Substitutions in a nanobody against ribosome-binding factor A

The target was bacterial ribosome-binding factor A: MFNRSEKVAEAIHELVSGLIVKGMKDPRIGFITITGVKVTDDIRQATIYYTVMGDDEARVSTARGLASATGFLRREIGKQLRLKFAPELHFKYDQSIEYGNRIDQLLKEIETEKGSDD

Starting nanobody, numbered sequentially rather than by an antibody scheme: EVQLVESGGGLVQPGGSLTLSCAASGFTFILFILAWYRQAPGKKRELVAGINPAGNTRYMDSVKGRFTISRDNAKNSVYLQMNSLRAEDTAVYYCAAWGVSTRSLGRPLDYWGQGTLVTVSS

Predicted complex (target, then binder):
Amino acid sequence: MFNRSEKVAEAIHELVSGLIVKGMKDPRIGFITITGVKVTDDIRQATIYYTVMGDDEARVSTARGLASATGFLRREIGKQLRLKFAPELHFKYDQSIEYGNRIDQLLKEIETEKGSDD
Amino acid sequence: EVQLVESGGGLVQPGGSLTLSCAASGFTFILFILAWYRQAPGKKRELVAGINPAGNTRYMDSVKGRFTISRDNAKNSVYLQMNSLRAEDTAVYYCAAWGVSTRSLGRPLDYWGQGTLVTVSS
């Protein structure tokens, strides 16, 4: 059973993912993967974890696009979830995501999990 | 089982053209960002072009105006039209699919093909 902040986090995750699939007007943010959402117990702050397809230039460009879109996203979240106060949004880059050489990254993940499980 | 199968690579002269194709299966294609990456020997794999579910495109600067990515959702396929090819475009090209959402922190839904070699040489 989810508490209220967990339910709101799940709803934010679905809403933002749906906006990406539908197509946001800023092309800089259409190339992200939402990896998680966490919401404070008072529903006043939401952290949206994401990663970006591409190199460091793509990451910087995306961060700028998200900064520009924050107001729109906050309004949509408050409206669609019928929240008394729309939470402040904080976008946090998820550095655990692999870019480029996937085979080498998979081998590293296997070695890390094997060592952890032993 | 997810599969991404590239085709269309080969040897081409500078200034020539080549079309890469990638057929996808095993996932809901229309919910994914599709991309082409490339890797030359001794270099990092780099994003060449991407196309999101809405049809917006992204290109690395060195290929803008020369390469065009497209997707055909009915055929679950993504294409890279490469024109005005140069020696520096020589690389193994990979088709990739990136989900716009994951269920767990730190694990994106990403899938990769095995790659197709493009050689640009006179």

None of these binders was made or tested; all structures and binding effects were computed.

Trial 1. The binder's Asn56 to Tyr in CDR2 was paired with Asp110 to Leu in CDR3. Asn56 had only grazed target Met24, Pro27 and Phe31, and Asp110 had brushed target Arg102. The prediction placed the pair above the starting design, making it the running best. Tyr56 packed against target Pro27 and Phe31 and hydrogen bonded to the Met24 backbone, while Leu110 made no lasting contact and binder Ser101 lost its bond to target Ser17. The ring probably covered surface that Asn could hardly reach, although neither substitution was tried alone.

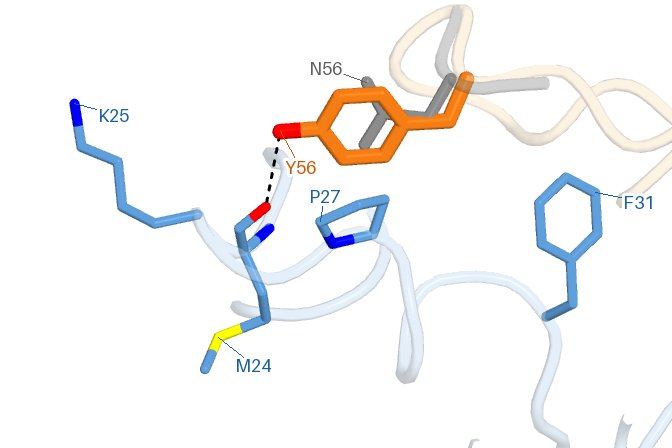
Asn56 to Tyr, with the old side chain gray, the new one orange, and target Met24, Pro27 and Phe31 blue. In every panel, a dashed line is a polar contact in that particular model; a bond that most other predictions lack is treated as absent in the text.

Trial 2. Trp98 to Glu replaced a CDR3 residue that lay against target Val52 and Met53. It yielded a much looser predicted binder than the running best. No reliable pose emerged, but a carboxylate seemed a poor replacement for a broad ring beside two hydrophobic residues.

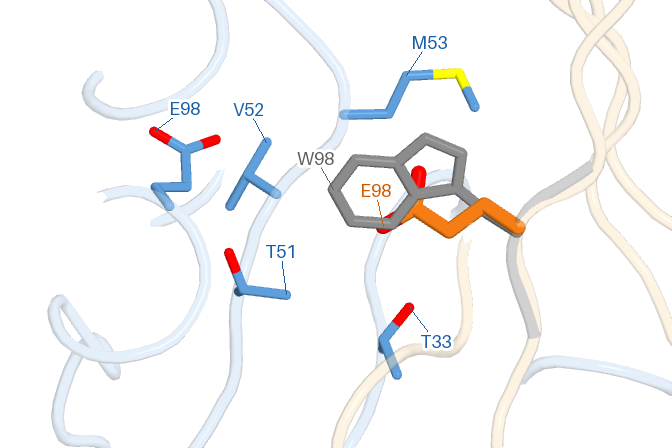
Binder Trp98 to Glu, overlaid on the earlier pose near target Val52 and Met53.

Trial 3. Trp98 to Asp put a shorter acid in place of the same ring on target Val52 and Met53. In the model, this rendered the binder far less sticky. Its placement was uncertain; Asp presumably offered little nonpolar surface and was costly to remove from water.

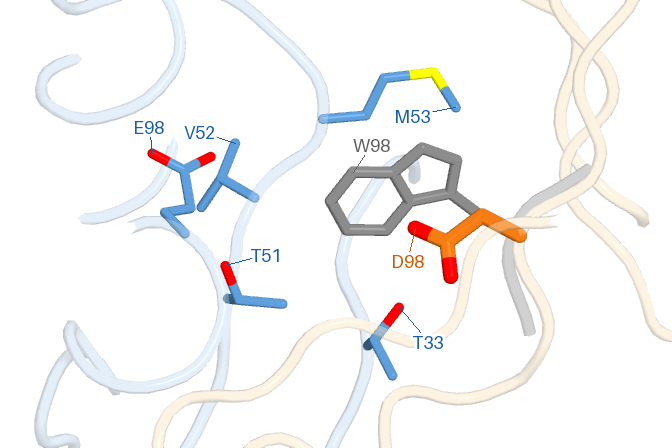
Trp98 to Asp, overlaid on the earlier pose near target Thr33, Val52 and Met53.

Trial 4. Trp98 to Glu was combined with Leu105 to Tyr, also in CDR3. Trp98 had touched target Val52 and Met53, whereas Leu105 had no consistent partner. The calculation put this variant far below the running best. It gave no dependable pose, and the loss of Trp98 was probably explanation enough, given trial 2.

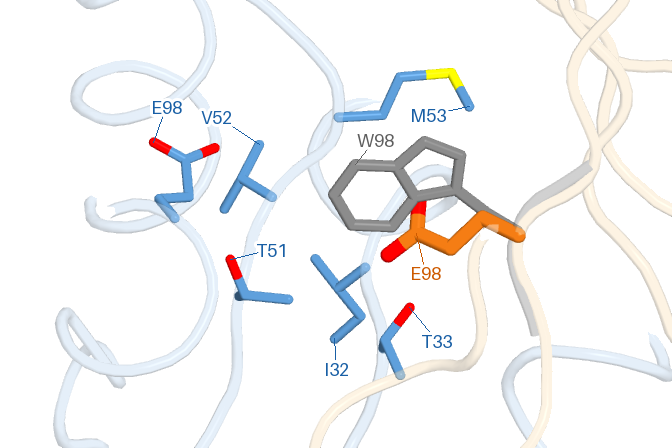
Binder Trp98 to Glu, overlaid on the earlier pose near target Ile32, Val52 and Met53.

Trial 5. Pro53 to Tyr in CDR2 came with Pro108 to Leu in CDR3. Pro53 had rested on target Val21, and Pro108 had no stable contact in the running best. Together they yielded much looser predicted binding. Tyr53 kept the Val21 contact and bonded to the target's Ile32 backbone, and Leu108 reached target Thr33 and Ile97. However, the binder shifted, separating its Leu31 from target Val21 and breaking Tyr56's bond to target Met24. One or both prolines may have maintained loop shapes worth more than the added contacts.

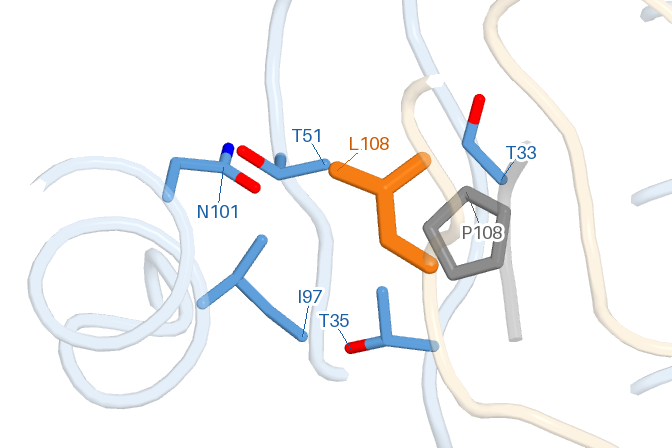
Pro108 to Leu beside target Thr33, Thr35 and Ile97.

Trial 6. Asn52 to Gln lengthened a CDR2 side chain that hydrogen bonded to the target's Gly30 backbone and nestled against Gly30 and Phe31. The modelled binder became far less sticky. No trustworthy pose was found, but one extra methylene could have carried the amide past its partner.

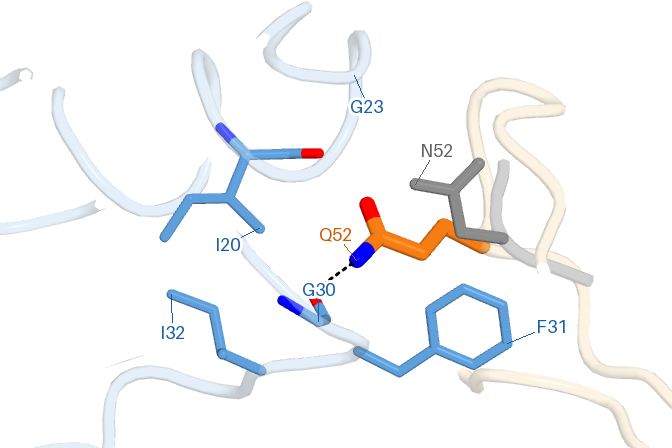
Asn52 to Gln beside target Gly30 and Phe31.

Trial 7. Arg58 to Lys in CDR2 accompanied Ser101 to Asp in CDR3. Arg58 had leaned on target Phe31 and bonded to the Met53 backbone, while Ser101 had bonded to target His13. Predicted binding fell far below the running best, with no clear pose. Lys lacks Arg's flat guanidinium and Asp lacks Ser's hydroxyl donor, so either could have been responsible.

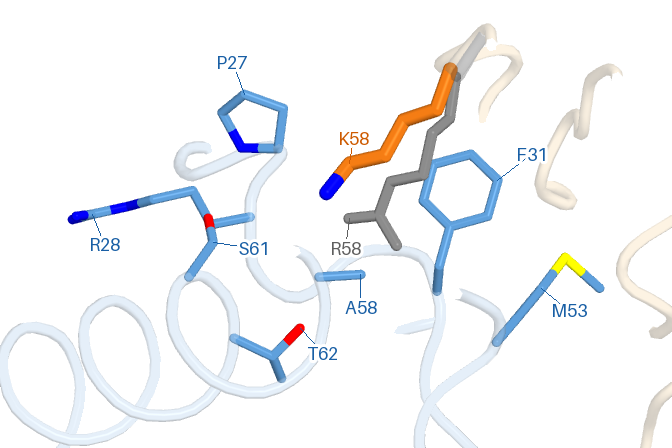
Arg58 to Lys, overlaid on the earlier pose near target Phe31 and Met53.

Trial 8. Leu109 to Ile altered a CDR3 residue with no persistent target contact. It produced a much looser binder in the prediction. Ile109 also lacked a partner, yet the pose moved: binder Trp98 gained target Thr33, but Leu31 left target Val21 and Tyr56 lost its hold on target Met24 and Phe31. Direct contacts at position 109 did not explain this; branching nearer the backbone may have reshaped the loop.

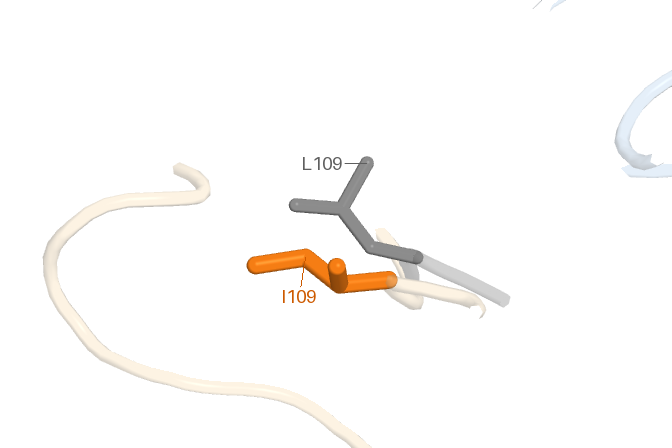
Leu109 to Ile, with the old binder overlaid on the new pose and no target residue near enough to draw.

Trial 9. Ala54 to Asp in CDR2 was paired with Arg107 to Tyr in CDR3. Ala54 had skimmed target Val21, Lys22 and Gly23, and Arg107 had no regular contact. The pair left the binder far less sticky in the model. Without a reliable pose the cause stayed unclear, though Asp may have fitted poorly where only a methyl had been.

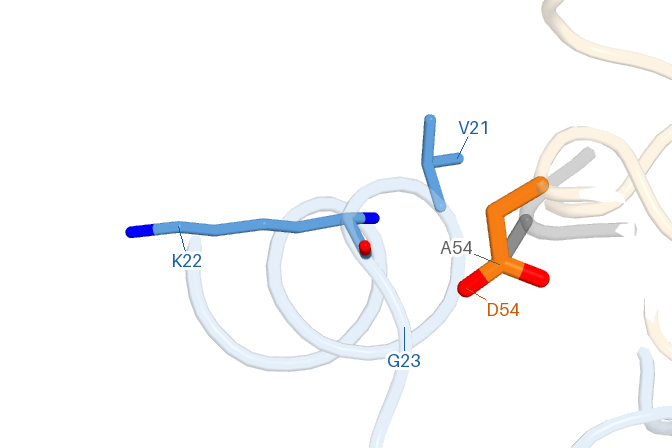
Ala54 to Asp, overlaid on the earlier pose near target Val21, Lys22 and Gly23.

Trial 10. Arg103 to Leu and Pro108 to Ala both changed CDR3. Arg103 had formed salt bridges with target Glu10 and Glu14 and lain against His13; Pro108 had no firm contact. The prediction placed the variant far below the running best. Leu103 found no steady partner, Ala108 only grazed the target, and a shift in pose cost binder Val100 its packing on target Ser17, Ile20 and Val21. Losing the charge pairing plausibly hurt, but its share was not isolated.

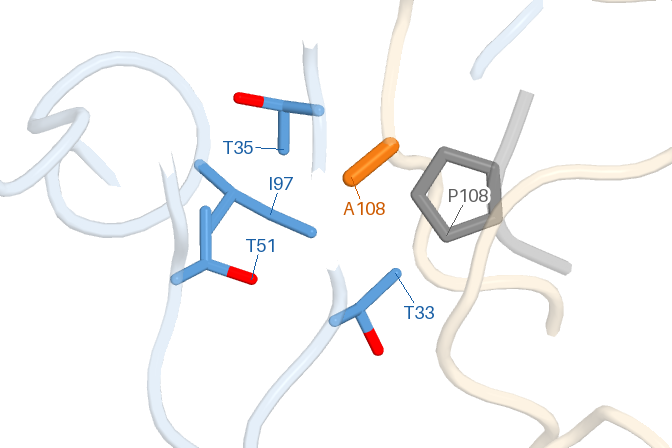
Pro108 to Ala beside target Thr35, Thr51 and Ile97.

Trial 11. Ile30 to Thr in CDR1 was combined with Trp98 to Glu. Ile30 had just reached target Val21, while Trp98 had covered target Val52 and Met53. The result was a looser predicted binder than the running best. Glu98 still touched target Met53, Thr30 had no stable contact, and binder Leu31 and Tyr56 lost interactions, although Arg58 gained target Ala58. Reduced hydrophobic cover again seemed likely, but the contacts did not clearly explain why the drop was milder than with Glu98 alone.

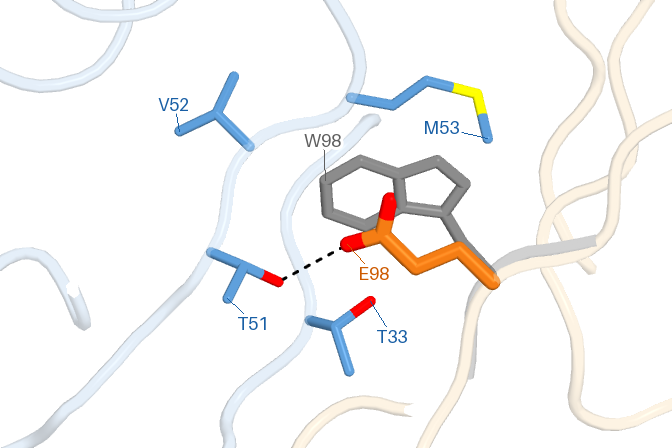
Binder Trp98 to Glu near target Val52 and Met53, with the old binder overlaid on the new pose.

Trial 12. Pro108 to Ala was tried alone, at a position with no sustained target contact. This rendered the modelled binder far less sticky. Ala108 brushed target Thr35, Thr51 and Ile97, but the binder moved, pulling Tyr56 off target Pro27 and Phe31 and breaking Gly99's backbone bond to target Thr33. This suggested that the proline shaped CDR3, and that its loss could have sufficed in trial 10.

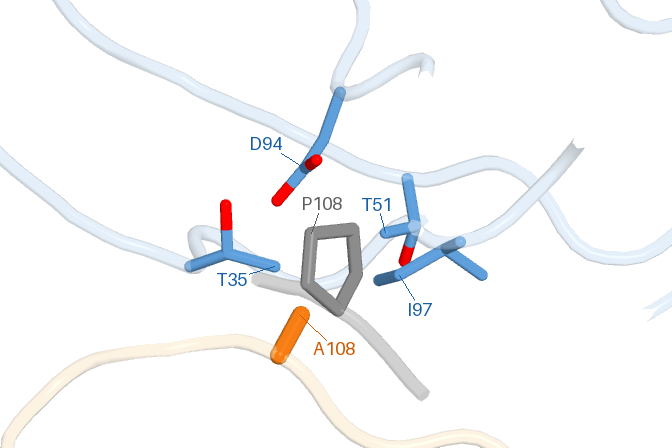
Pro108 to Ala near target Thr35, Thr51 and Ile97, with the old binder overlaid on the new pose.

Trial 13. Asn52 to Lys replaced the binder amide that bonded to target Gly30 and touched Phe31. Computed binding landed far below the running best. The pose was unresolved, but together with Gln this pointed to a site suited to a short, neutral hydrogen bonding group.

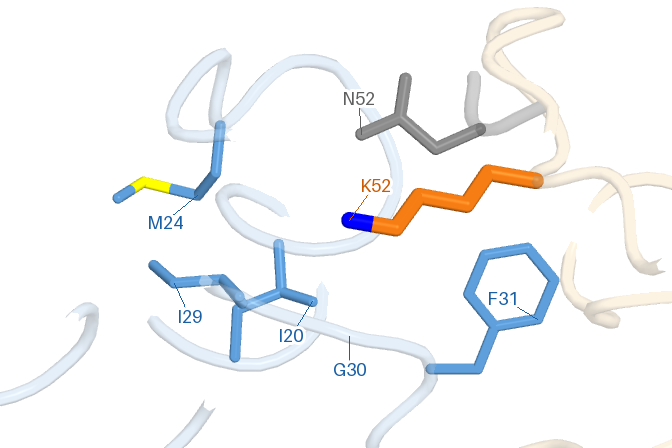
Asn52 to Lys beside target Met24, Gly30 and Phe31.

Trial 14. Trp98 to Ile exchanged the binder's ring on target Val52 and Met53 for a branched aliphatic group. A much looser binder was predicted, with no convincing pose. Hydrophobicity alone was apparently insufficient, and the indole's size and flatness probably mattered too.

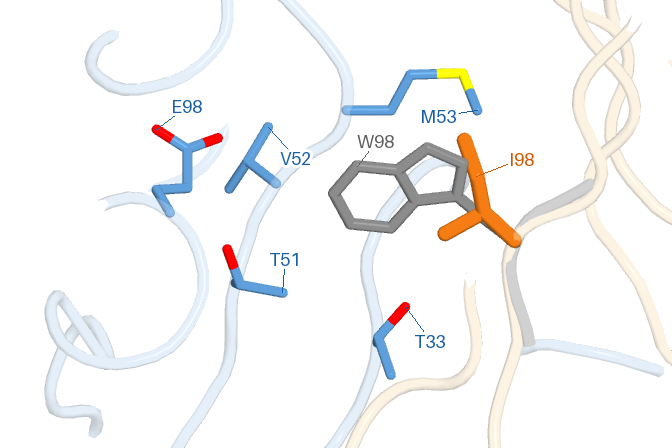
Trp98 to Ile, overlaid on the earlier pose near target Val52 and Met53.

Trial 15. The binder's Pro53 to Met came with Pro108 to Tyr. Of these prolines, only Pro53 had a steady partner, target Val21. In the model, the pair made the binder less sticky. Binder Met53 packed against target Ile20 instead, Tyr108 made no lasting contact, and Tyr56 lost its bond to target Met24. Altered loop geometry was again a plausible cause.

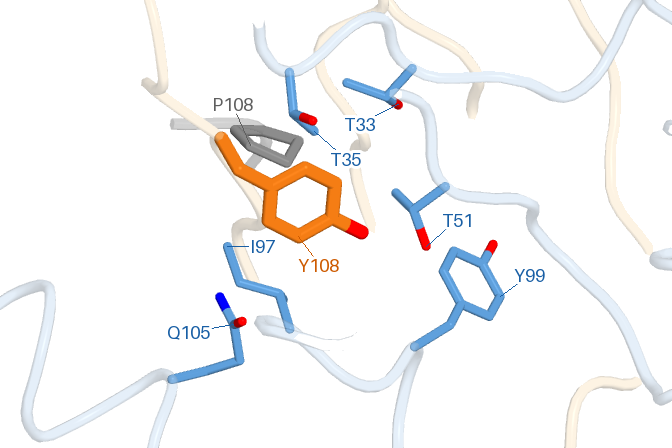
Pro108 to Tyr near target Thr35, Thr51 and Ile97.

Trial 16. Gly99 to Pro changed a CDR3 residue whose backbone hydrogen bonded to target Thr33. The prediction placed it above the running best, and it was carried forward. Pro99 kept that bond, binder Ser101 regained its bond to target Ser17, and Thr102 gained packing on target Thr33. Binder Ala35 lost contact with target Met53, and Thr102 lost a bond to the target's Thr35 backbone. Proline probably restricted a flexible stretch to a shape that already fitted.

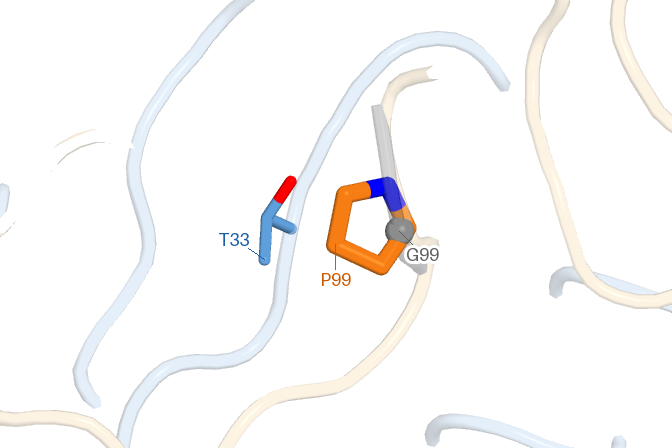
Gly99 to Pro beside target Thr33.

Trial 17. Val100 to Tyr and Thr102 to Asn changed two CDR3 residues that paired backbone to backbone with target Ile34. Val100 had also touched target Ser17, Ile20 and Val21, and Thr102 had touched target Thr33 and Thr35. The pair yielded a much looser predicted binder than the new running best. Both backbone bonds survived and Tyr100 bonded to target Gly30, but Asn102 lacked the threonine's packing, and binder Asn52, Pro53 and Tyr56 lost contacts. The bulky ring may have crowded CDR2, though either substitution could have contributed.

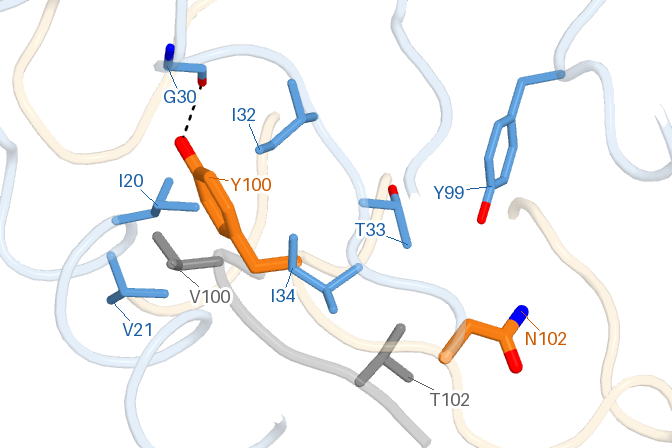
Val100 to Tyr and Thr102 to Asn beside target Ile20, Val21, Gly30, Thr33 and Ile34.

The overall best came from trial 16 and carried Asn56 to Tyr, Gly99 to Pro and Asp110 to Leu. It was predicted to bind far better than the start, with a confidently modelled interface.

Final sequence: EVQLVESGGGLVQPGGSLTLSCAASGFTFILFILAWYRQAPGKKRELVAGINPAGYTRYMDSVKGRFTISRDNAKNSVYLQMNSLRAEDTAVYYCAAWPVSTRSLGRPLLYWGQGTLVTVSS

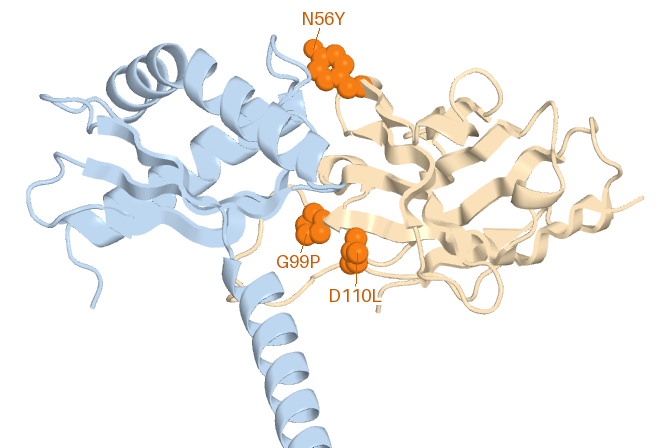
The final complex, with the target pale blue, the binder pale orange and the substituted side chains as orange spheres.

Against this target, the predictions favored a CDR3 with a large aromatic, Trp98, on target Val52 and Met53, followed by a rigid Pro99. Compact Val100 and Thr102 paired with the target's Ile34 backbone, the Ser101 hydroxyl bonded to target His13 and Ser17, and positive Arg103 met target Glu10 and Glu14. In CDR2, they favored a short amide at 52, tyrosine at 56 and arginine at 58, all gathered around target Phe31.

They disfavored acidic or smaller residues at binder position 98, longer ones at 52, and variants replacing Pro53 or Pro108. Even Leu109 to Ile was costly, so the predictions favored preserving the residues that appeared to shape the loops, including those with no steady contact of their own.